User: The target is the co-chaperonin GroES, the folding partner of GroEL, from the Patescibacteria group. Its sequence is: MAKKPNIEPLGENVLIEPAKSNSKTASGIVLPDTSEEKPQEGVVIAVGMDKKIKVKAGQKVIYSKYSGNEIKIGEAEYLLVKNEDILAIVK

The starting binder is an antibody Fv: VH: QVQLVQSGAEVKKPGASVKVSCKASGYDFRYSYLHWVRQAPGQGLEWMGWIIPGADYTNYAQKFQGRVTMTRDTSISTAYMELSRLRSDDTAVYYCARAKTKENSLNYYGLAYWGQGTLVTVSS VL: DIQMTQSPSSLSASVGDRVTITCRASQSVDDDLNWYQQKPGKAPKLLIYAASNLQSGVPSRFSGSGSGTDFTLTISSLQPEDFATYYCQQDDYYPLTFGQGTKVEIK

A model of the two together, with the target as the first chain:
Amino acid sequence: MAKKPNIEPLGENVLIEPAKSNSKTASGIVLPDTSEEKPQEGVVIAVGMDKKIKVKAGQKVIYSKYSGNEIKIGEAEYLLVKNEDILAIVK
Amino acid sequence: QVQLVQSGAEVKKPGASVKVSCKASGYDFRYSYLHWVRQAPGQGLEWMGWIIPGADYTNYAQKFQGRVTMTRDTSISTAYMELSRLRSDDTAVYYCARAKTKENSLNYYGLAYWGQGTLVTVSS
Amino acid sequence: DIQMTQSPSSLSASVGDRVTITCRASQSVDDDLNWYQQKPGKAPKLLIYAASNLQSGVPSRFSGSGSGTDFTLTISSLQPEDFATYYCQQDDYYPLTFGQGTKVEIK
Repeated sequence: MAKKPNIEPLGENVLIEPAKSNSKTASGIVLPDTSEEKPQEGVVIAVGMDKKIKVKAGQKVIYSKYSGNEIKIGEAEYLLVKNEDILAIVK
Repeated sequence: QVQLVQSGAEVKKPGASVKVSCKASGYDFRYSYLHWVRQAPGQGLEWMGWIIPGADYTNYAQKFQGRVTMTRDTSISTAYMELSRLRSDDTAVYYCARAKTKENSLNYYGLAYWGQGTLVTVSS
Repeated sequence: DIQMTQSPSSLSASVGDRVTITCRASQSVDDDLNWYQQKPGKAPKLLIYAASNLQSGVPSRFSGSGSGTDFTLTISSLQPEDFATYYCQQDDYYPLTFGQGTKVEIK
């Protein structure tokens, strides 16, 4: 059973649910494949209060995998990443 | 005001498919969960799944996995729920509903906004 | 799936009575428990969210309590317009699940 995340990020942090698909991004963007560390696609679940954050909850984003702190909730994994490591919004 | 307006009642035969629409207004349709919940006549409520319209990201109850498809057209703020291989026990009122959320979060507390419901009758 | 069991399945009460409906989850759902009112032919209406928080526009005679597995909806002084079916619902785990409902009838 997947547990709903109930986490409020602080500061410049952004909570992301990683996408499970590892084919091309939903928009068809093909990102460089470097050292098994592909840029990741995910959905923004919540954002901190820092005004530098320009992404919104509900947006699909591309982010840097190495910058995040993994959070496990039951069987599900989420990431808490800093705003600076969010690379793009997928439209 | 948040408003969810659903398509009209449908009568279907077993084995057919149905596609119910839900037109949203009064909030940013793209960036919140939209849920689908059904209720068989004289029965309780059953959650079917949700979609995040802007991200085109879905979560289906396992019971409906393989028969349900939730989609949207963001240009007209309309969500769709399609249920295939209909059976007589799929006869129900189908609701779309939106959760109460915080401004900076998809975290939510209850389904605060509901469509008027769409009766789907599956009969021979 | 988390089973939500309501008690009683139905009840009859007089205007002015204190009404208590209980809801038990098959495992802890923390405080992620909502209550809805539904009248015949209408969509459900959210009354209480996160176990004890009163939804905007809902009369203060409604209150919720509990956490973990055991939850209670209380109507402190039943009114004629409270004739309805009441559902609890957990939203801590997927799939979201509802109790079977409690029908409240006015004597």

Where does it sit on the target?

Advisor: The site combines the N-terminal tail, M1 to I7, with a largely strand-built surface comprising E17 to A19, G42 to V47 and A57 to K60. Structures and outcomes here all come from computation, with no measured affinities behind them. Binder residues carry HC or LC for heavy or light chain, numbered sequentially along each, and unprefixed residues are the target's.

At the start, CDR-H2 lies against E17, V43, G58 and K60, with HC Y31 beside Q59. CDR-H3 makes backbone hydrogen bonds with I45 and V47, and the light chain holds the lysine-rich tail. Each variant is compared with the baseline, the leading design at that point.

User: What does LC D92Q/Y93D do?

Advisor: It is predicted to be severely damaging. In CDR-L3, LC D92 forms a salt bridge with K3 and a backbone hydrogen bond with K4, while LC Y93 rests against M1 and K3. The swaps move the negative charge along by one position and remove the ring. The variant cannot be placed reliably on the target, so its contacts offer no explanation, and neither swap can be blamed alone.

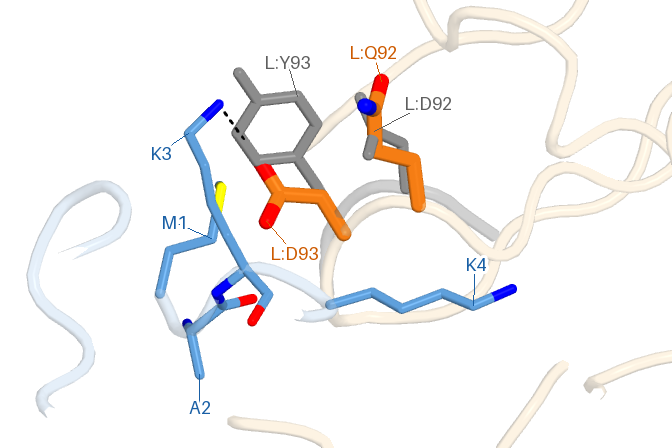
LC D92Q/Y93D is shown near target M1 to K4, with old side chains in gray, new ones in orange and target residues in blue. Each close-up shows one of several predicted models, with close polar atoms joined by dashes; the text counts only contacts that most of the models share.

User: How about HC Y57W?

Advisor: This swap is computed to be favorable, and it becomes the baseline. In CDR-H2, HC Y57 hydrogen-bonds to E17 and lies against E17 and V43. Tryptophan keeps those contacts and extends over P18, A19, G42 and K60. HC I52 also reaches V43, though HC A55 loses its packing with K60. The larger ring probably helps by covering more surface while still offering a hydrogen-bond donor.

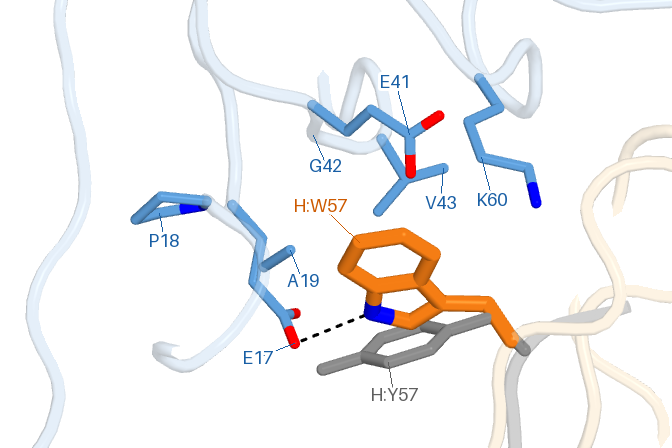
HC Y57W is shown with target E17, P18, A19, G42, V43 and K60.

User: And HC W57T/N104G?

Advisor: The pair scores far below the baseline. HC T57 touches only V43, giving up the E17 hydrogen bond and the broad coverage. In CDR-H3, HC G104 retains the backbone bond with V47 but lacks the side chain that lay against it. Lost surface at either position could contribute, as could glycine's extra flexibility.

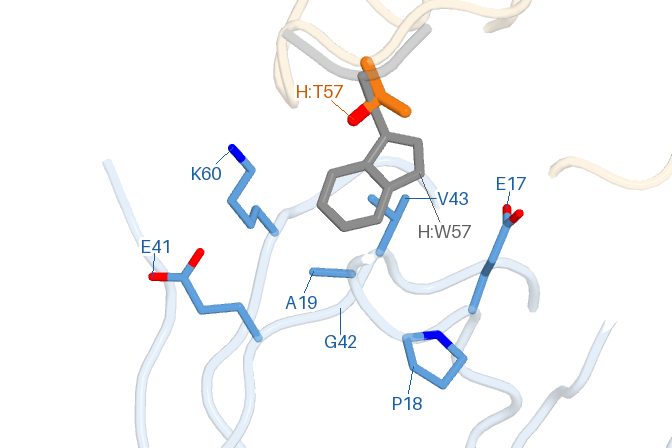
HC W57T is shown with target E17, P18, A19, G42, V43 and K60.

User: What happens with HC L106Q?

Advisor: It is predicted to bind much more weakly. HC L106, in CDR-H3, bonds to the I45 backbone and nestles among I45, A57 and G58. Glutamine keeps all of that and adds a hydrogen bond to the A57 backbone, while HC I52 loses V43 and HC S105 loses A46. A likely reading is that the new bond cannot repay the cost of putting a polar amide into a nonpolar spot.

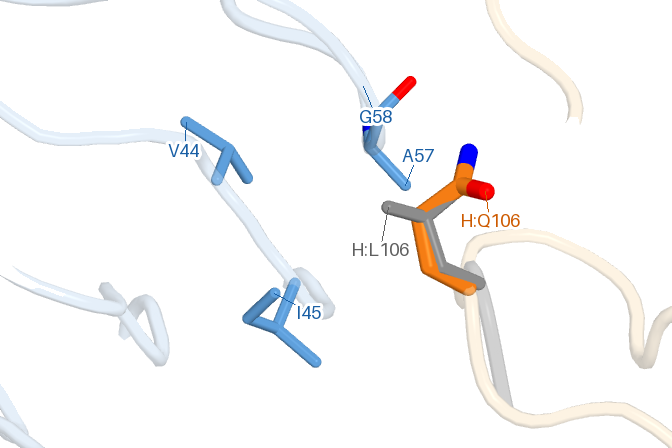
HC L106Q is shown with target V44, I45, A57 and G58.

User: What about its neighbor, with HC N107I?

Advisor: That is predicted to be neutral, so the baseline stays. HC N107 hydrogen-bonds to the I7 backbone, whereas isoleucine leans on P5, N6, I7 and I45. The polar bond and the nonpolar contact seem to be roughly an even trade.

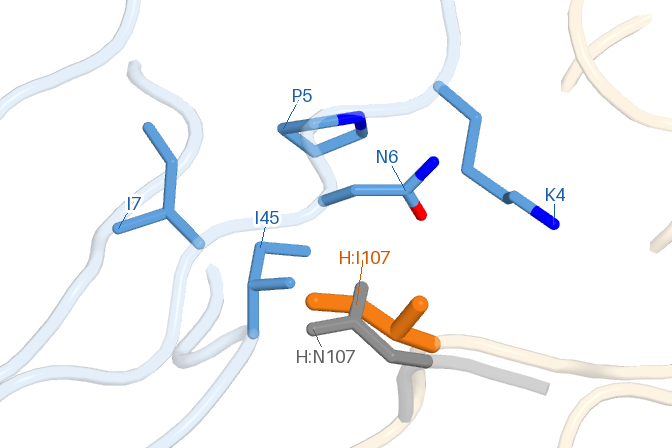
HC N107I is shown with target K4, P5, N6, I7 and I45.

User: How does LC D92T/Y93A fare?

Advisor: It is computed to be unfavorable. LC T92 preserves the backbone bond with K4 but cannot form the salt bridge with K3. LC A93 still meets M1 and K3, with much less side chain. Nearby, LC D30 also loses its bridge to K3, and LC Y94 its packing with A2. Poorer charge pairing around K3 is a plausible cause, though the missing ring may matter too.

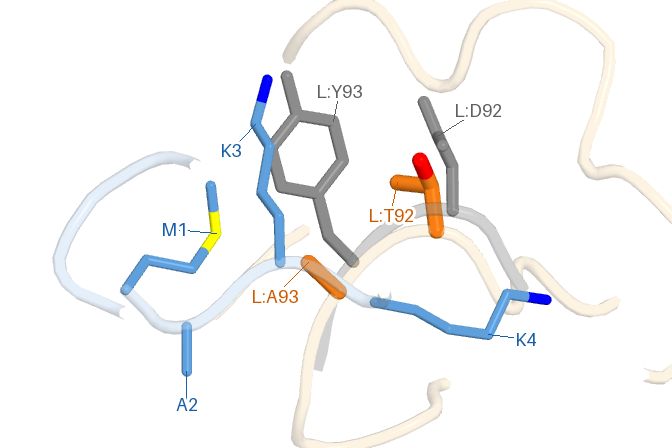
LC D92T/Y93A is shown with target M1, A2, K3 and K4.

User: Does HC K100R change anything?

Advisor: It scores about level with the baseline. Neither lysine nor arginine at this CDR-H3 position keeps in contact with the target, and the charge is conserved.

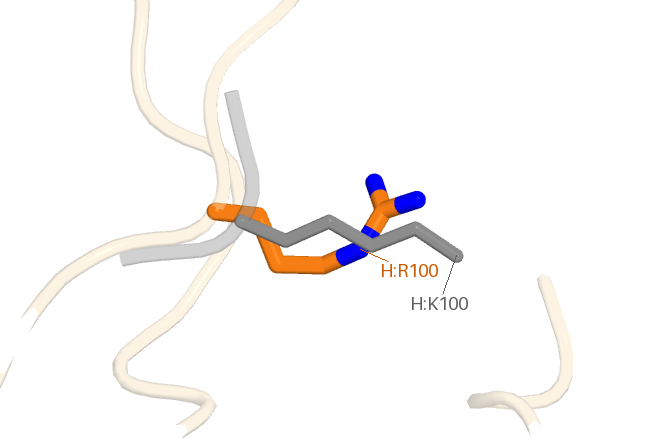
HC K100R is shown, with no target residue near enough to draw.

User: What does HC L106W do?

Advisor: The swap is predicted to be strongly deleterious. Leucine fits against I45, A57 and G58, but with tryptophan no dependable complex emerges. The ring may simply be too large. Taken with the glutamine result, this suggests that both size and nonpolar character matter here.

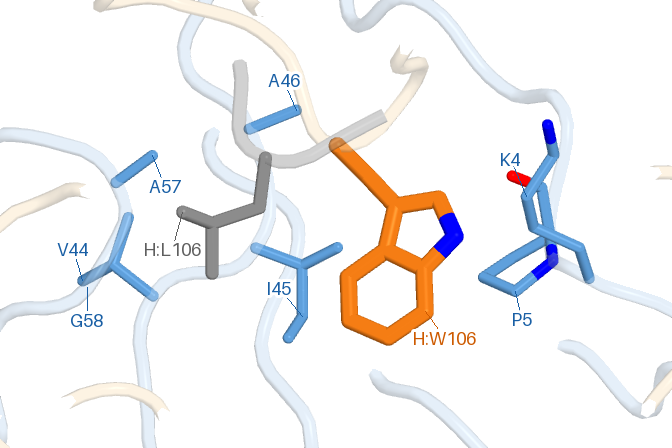
HC L106W is shown near target I45, A46, A57 and G58.

User: And HC A55D with LC D32H?

Advisor: Together they score far below the baseline. HC A55, in CDR-H2, has a backbone hydrogen bond to K60. Aspartate touches that lysine but loses the bond and forms no salt bridge, and HC W57 loses its E17 bond and K60 contact. In CDR-L1, LC D32 only grazes N6, whereas histidine contacts it and forms a hydrogen bond. Disturbance of CDR-H2 could explain the drop, but so could removing an acid near the positive tail.

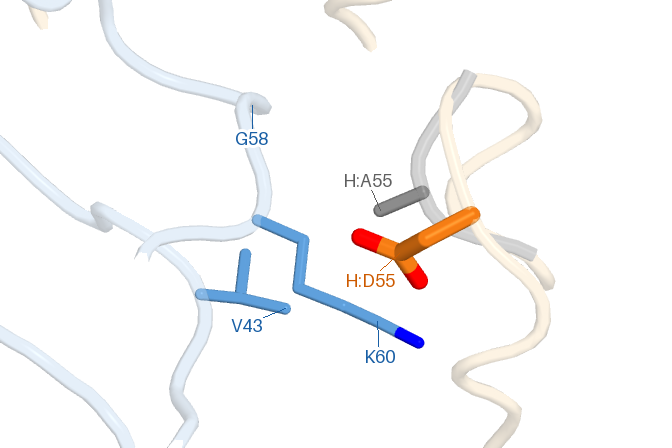
HC A55D is shown with target V43, G58 and K60.

User: What about HC Y108D?

Advisor: It is predicted to be tolerated, without a gain. HC Y108, in CDR-H3, lies along K4 and makes a backbone hydrogen bond to it. Aspartate replaces these with a salt bridge, but LC D91 loses its own bridge to K4. The lysine appears just to change partners.

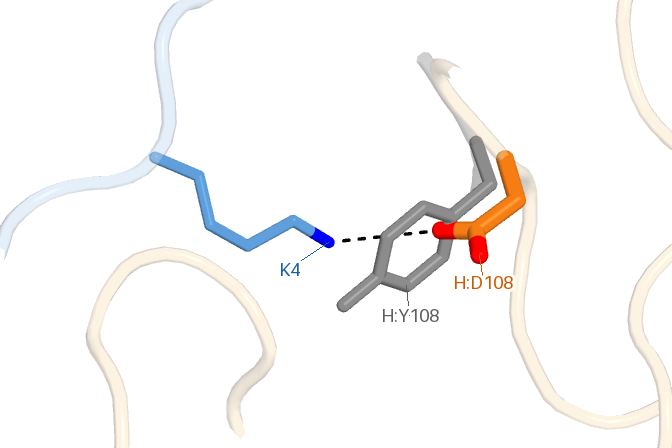
HC Y108D is shown with target K4.

User: How does HC W57T/Y109L compare?

Advisor: This variant is predicted to bind more weakly. HC T57 again reaches only V43, and position HC 109 has no lasting target contact with either side chain. LC D32 gains a salt bridge with K4, evidently without making up the difference. Losing the tryptophan is the likelier cause, although an indirect effect of HC Y109L remains possible.

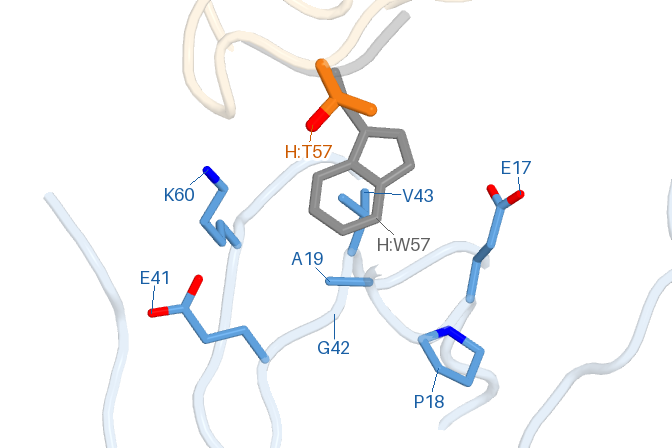
HC W57T is shown with target E17, P18, A19, G42, V43 and K60.

User: And LC Q27M?

Advisor: The computed outcome is essentially unchanged. Glutamine and methionine both merely brush M1 from the edge of CDR-L1, so the more hydrophobic side chain probably has little to bury.

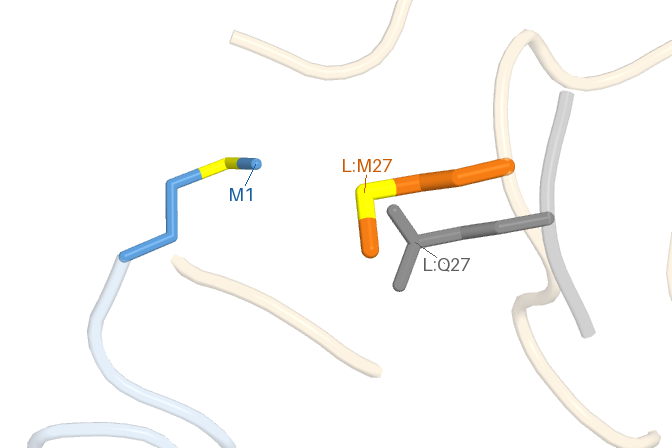
LC Q27M is shown with target M1.

User: What happens with HC W50N?

Advisor: This is predicted to be neutral. HC W50, in CDR-H2, only skims E17, and asparagine stays clear of the target. HC Y108 loses its backbone bond to K4 at no evident cost. Unlike HC W57, this tryptophan seems to supply little of the interface.

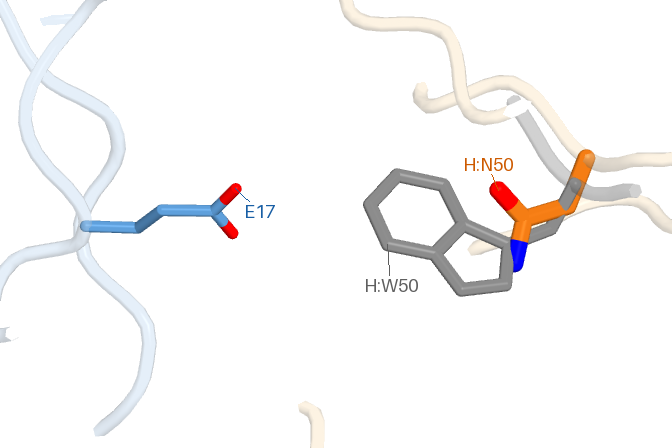
HC W50N is shown with target E17.

User: What about HC I52Y?

Advisor: It is computed to be highly unfavorable. HC I52 sits against V43 and G58 in CDR-H2, and the tyrosine variant has no trustworthy modelled placement. A long, rigid ring may not fit where the loop approaches the target so closely, but that is only an inference.

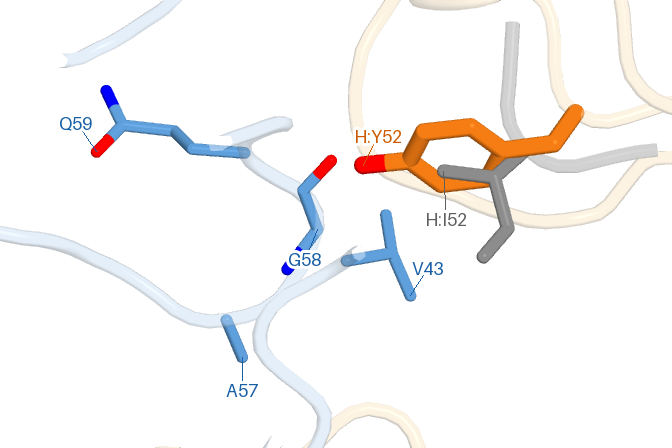
HC I52Y is shown near target V43, A57, G58 and Q59.

User: And HC I52L/Y108E?

Advisor: The pair is predicted to be beneficial, and both swaps enter the baseline. HC L52 keeps the V43 and G58 contacts with a side chain of the same size. HC E108 trades the tyrosine's contacts with K4 for a salt bridge, while LC D91 loses its bridge. HC A55 gains packing with K60 and LC Y93 with A2, but HC W57 loses its E17 bond and K60 contact.

Leucine may fit better, or glutamate may reach K4 more comfortably than the neutral-scoring aspartate. These mixed changes do not reveal which swap is responsible.

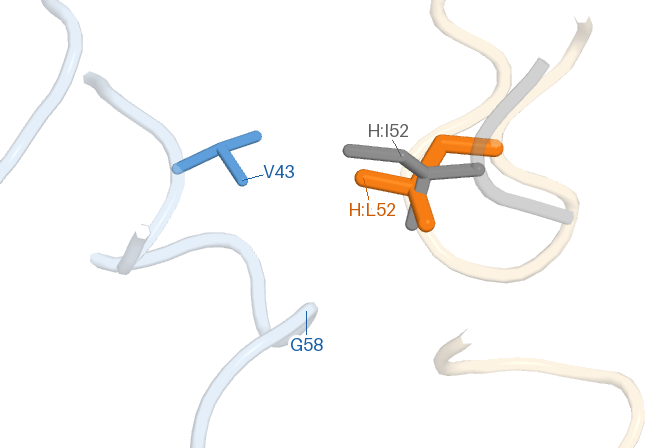
HC I52L is shown with target V43 and G58.

User: What does HC N107I with LC Y94Q do?

Advisor: It scores above the baseline, and both swaps are carried forward. HC N107 is now only loosely near the target, and isoleucine settles against K4 and I45. In CDR-L3, LC Q94 keeps the backbone bond with A2 but gives up the tyrosine's contact with K4. That lysine gains a salt bridge with LC D32, and its bridge with HC E108 gives way to a backbone hydrogen bond. HC L52 loses G58, and LC Y93 loses A2.

A better arrangement around K4 may be the reason. HC N107I alone is neutral on the earlier baseline, so the gain could come from LC Y94Q, the pairing or the changed surroundings.

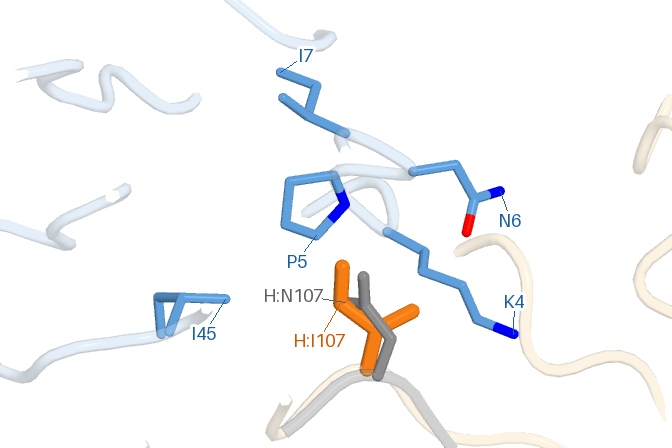
HC N107I is shown with target K4, P5, N6, I7 and I45.

User: How about HC A99S?

Advisor: It is predicted to be neutral, and the baseline is retained. At the base of CDR-H3, neither alanine nor serine engages the target, so the added hydroxyl has no partner there.

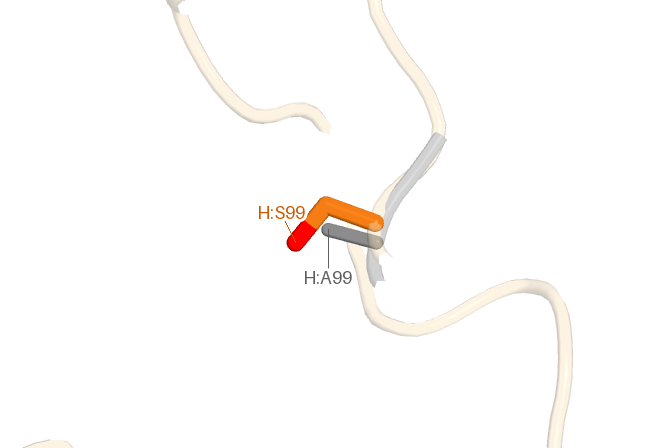
HC A99S is shown, with no target residue within drawing range.

User: Which design comes out best overall?

Advisor: The one carrying HC I52L/Y57W/N107I/Y108E and LC Y94Q. It scores far above the start, and its interface is modelled with confidence. Its sequence is: VH: QVQLVQSGAEVKKPGASVKVSCKASGYDFRYSYLHWVRQAPGQGLEWMGWILPGADWTNYAQKFQGRVTMTRDTSISTAYMELSRLRSDDTAVYYCARAKTKENSLIEYGLAYWGQGTLVTVSS VL: DIQMTQSPSSLSASVGDRVTITCRASQSVDDDLNWYQQKPGKAPKLLIYAASNLQSGVPSRFSGSGSGTDFTLTISSLQPEDFATYYCQQDDYQPLTFGQGTKVEIK

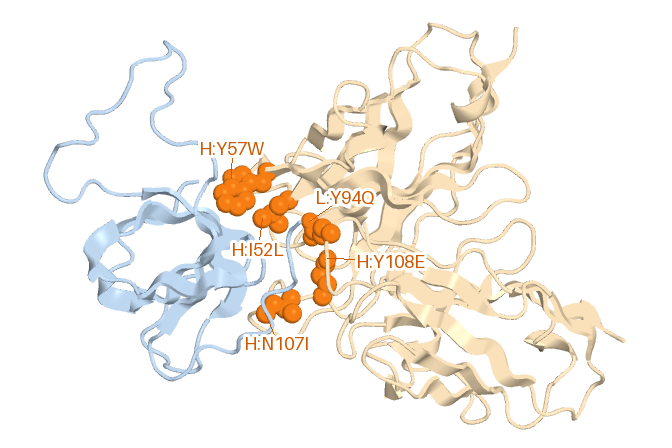
The final complex has the target in pale blue, the binder in pale orange and side chains that differ from the start as orange spheres.

User: So what does this target want from a binder?

Advisor: On the strand surface, the predictions favor well-fitted nonpolar side chains: a broad tryptophan at HC 57 over E17 to A19, G42 and V43, a medium aliphatic residue at HC 52 against V43, and leucine at HC 106 among I45, A57 and G58. Backbone bonds from HC A55, HC N104 and HC L106 to K60, V47 and I45 complete that side.

At the tail, they favor acids around K3 and K4, supplied by LC D30, LC D32, LC D91 and LC D92, with LC Y93 over M1 and K3. HC I107, HC E108 and LC Q94 suit this region in combination, though none shows a gain alone.

The predictions argue against tyrosine at HC 52 and against glutamine or tryptophan at HC 106. With less certainty, since the evidence comes from paired swaps, they also discourage shrinking HC 57, replacing LC D92 and LC Y93, and the combination of HC A55D with LC D32H. Single swaps at positions with little target contact make little predicted difference.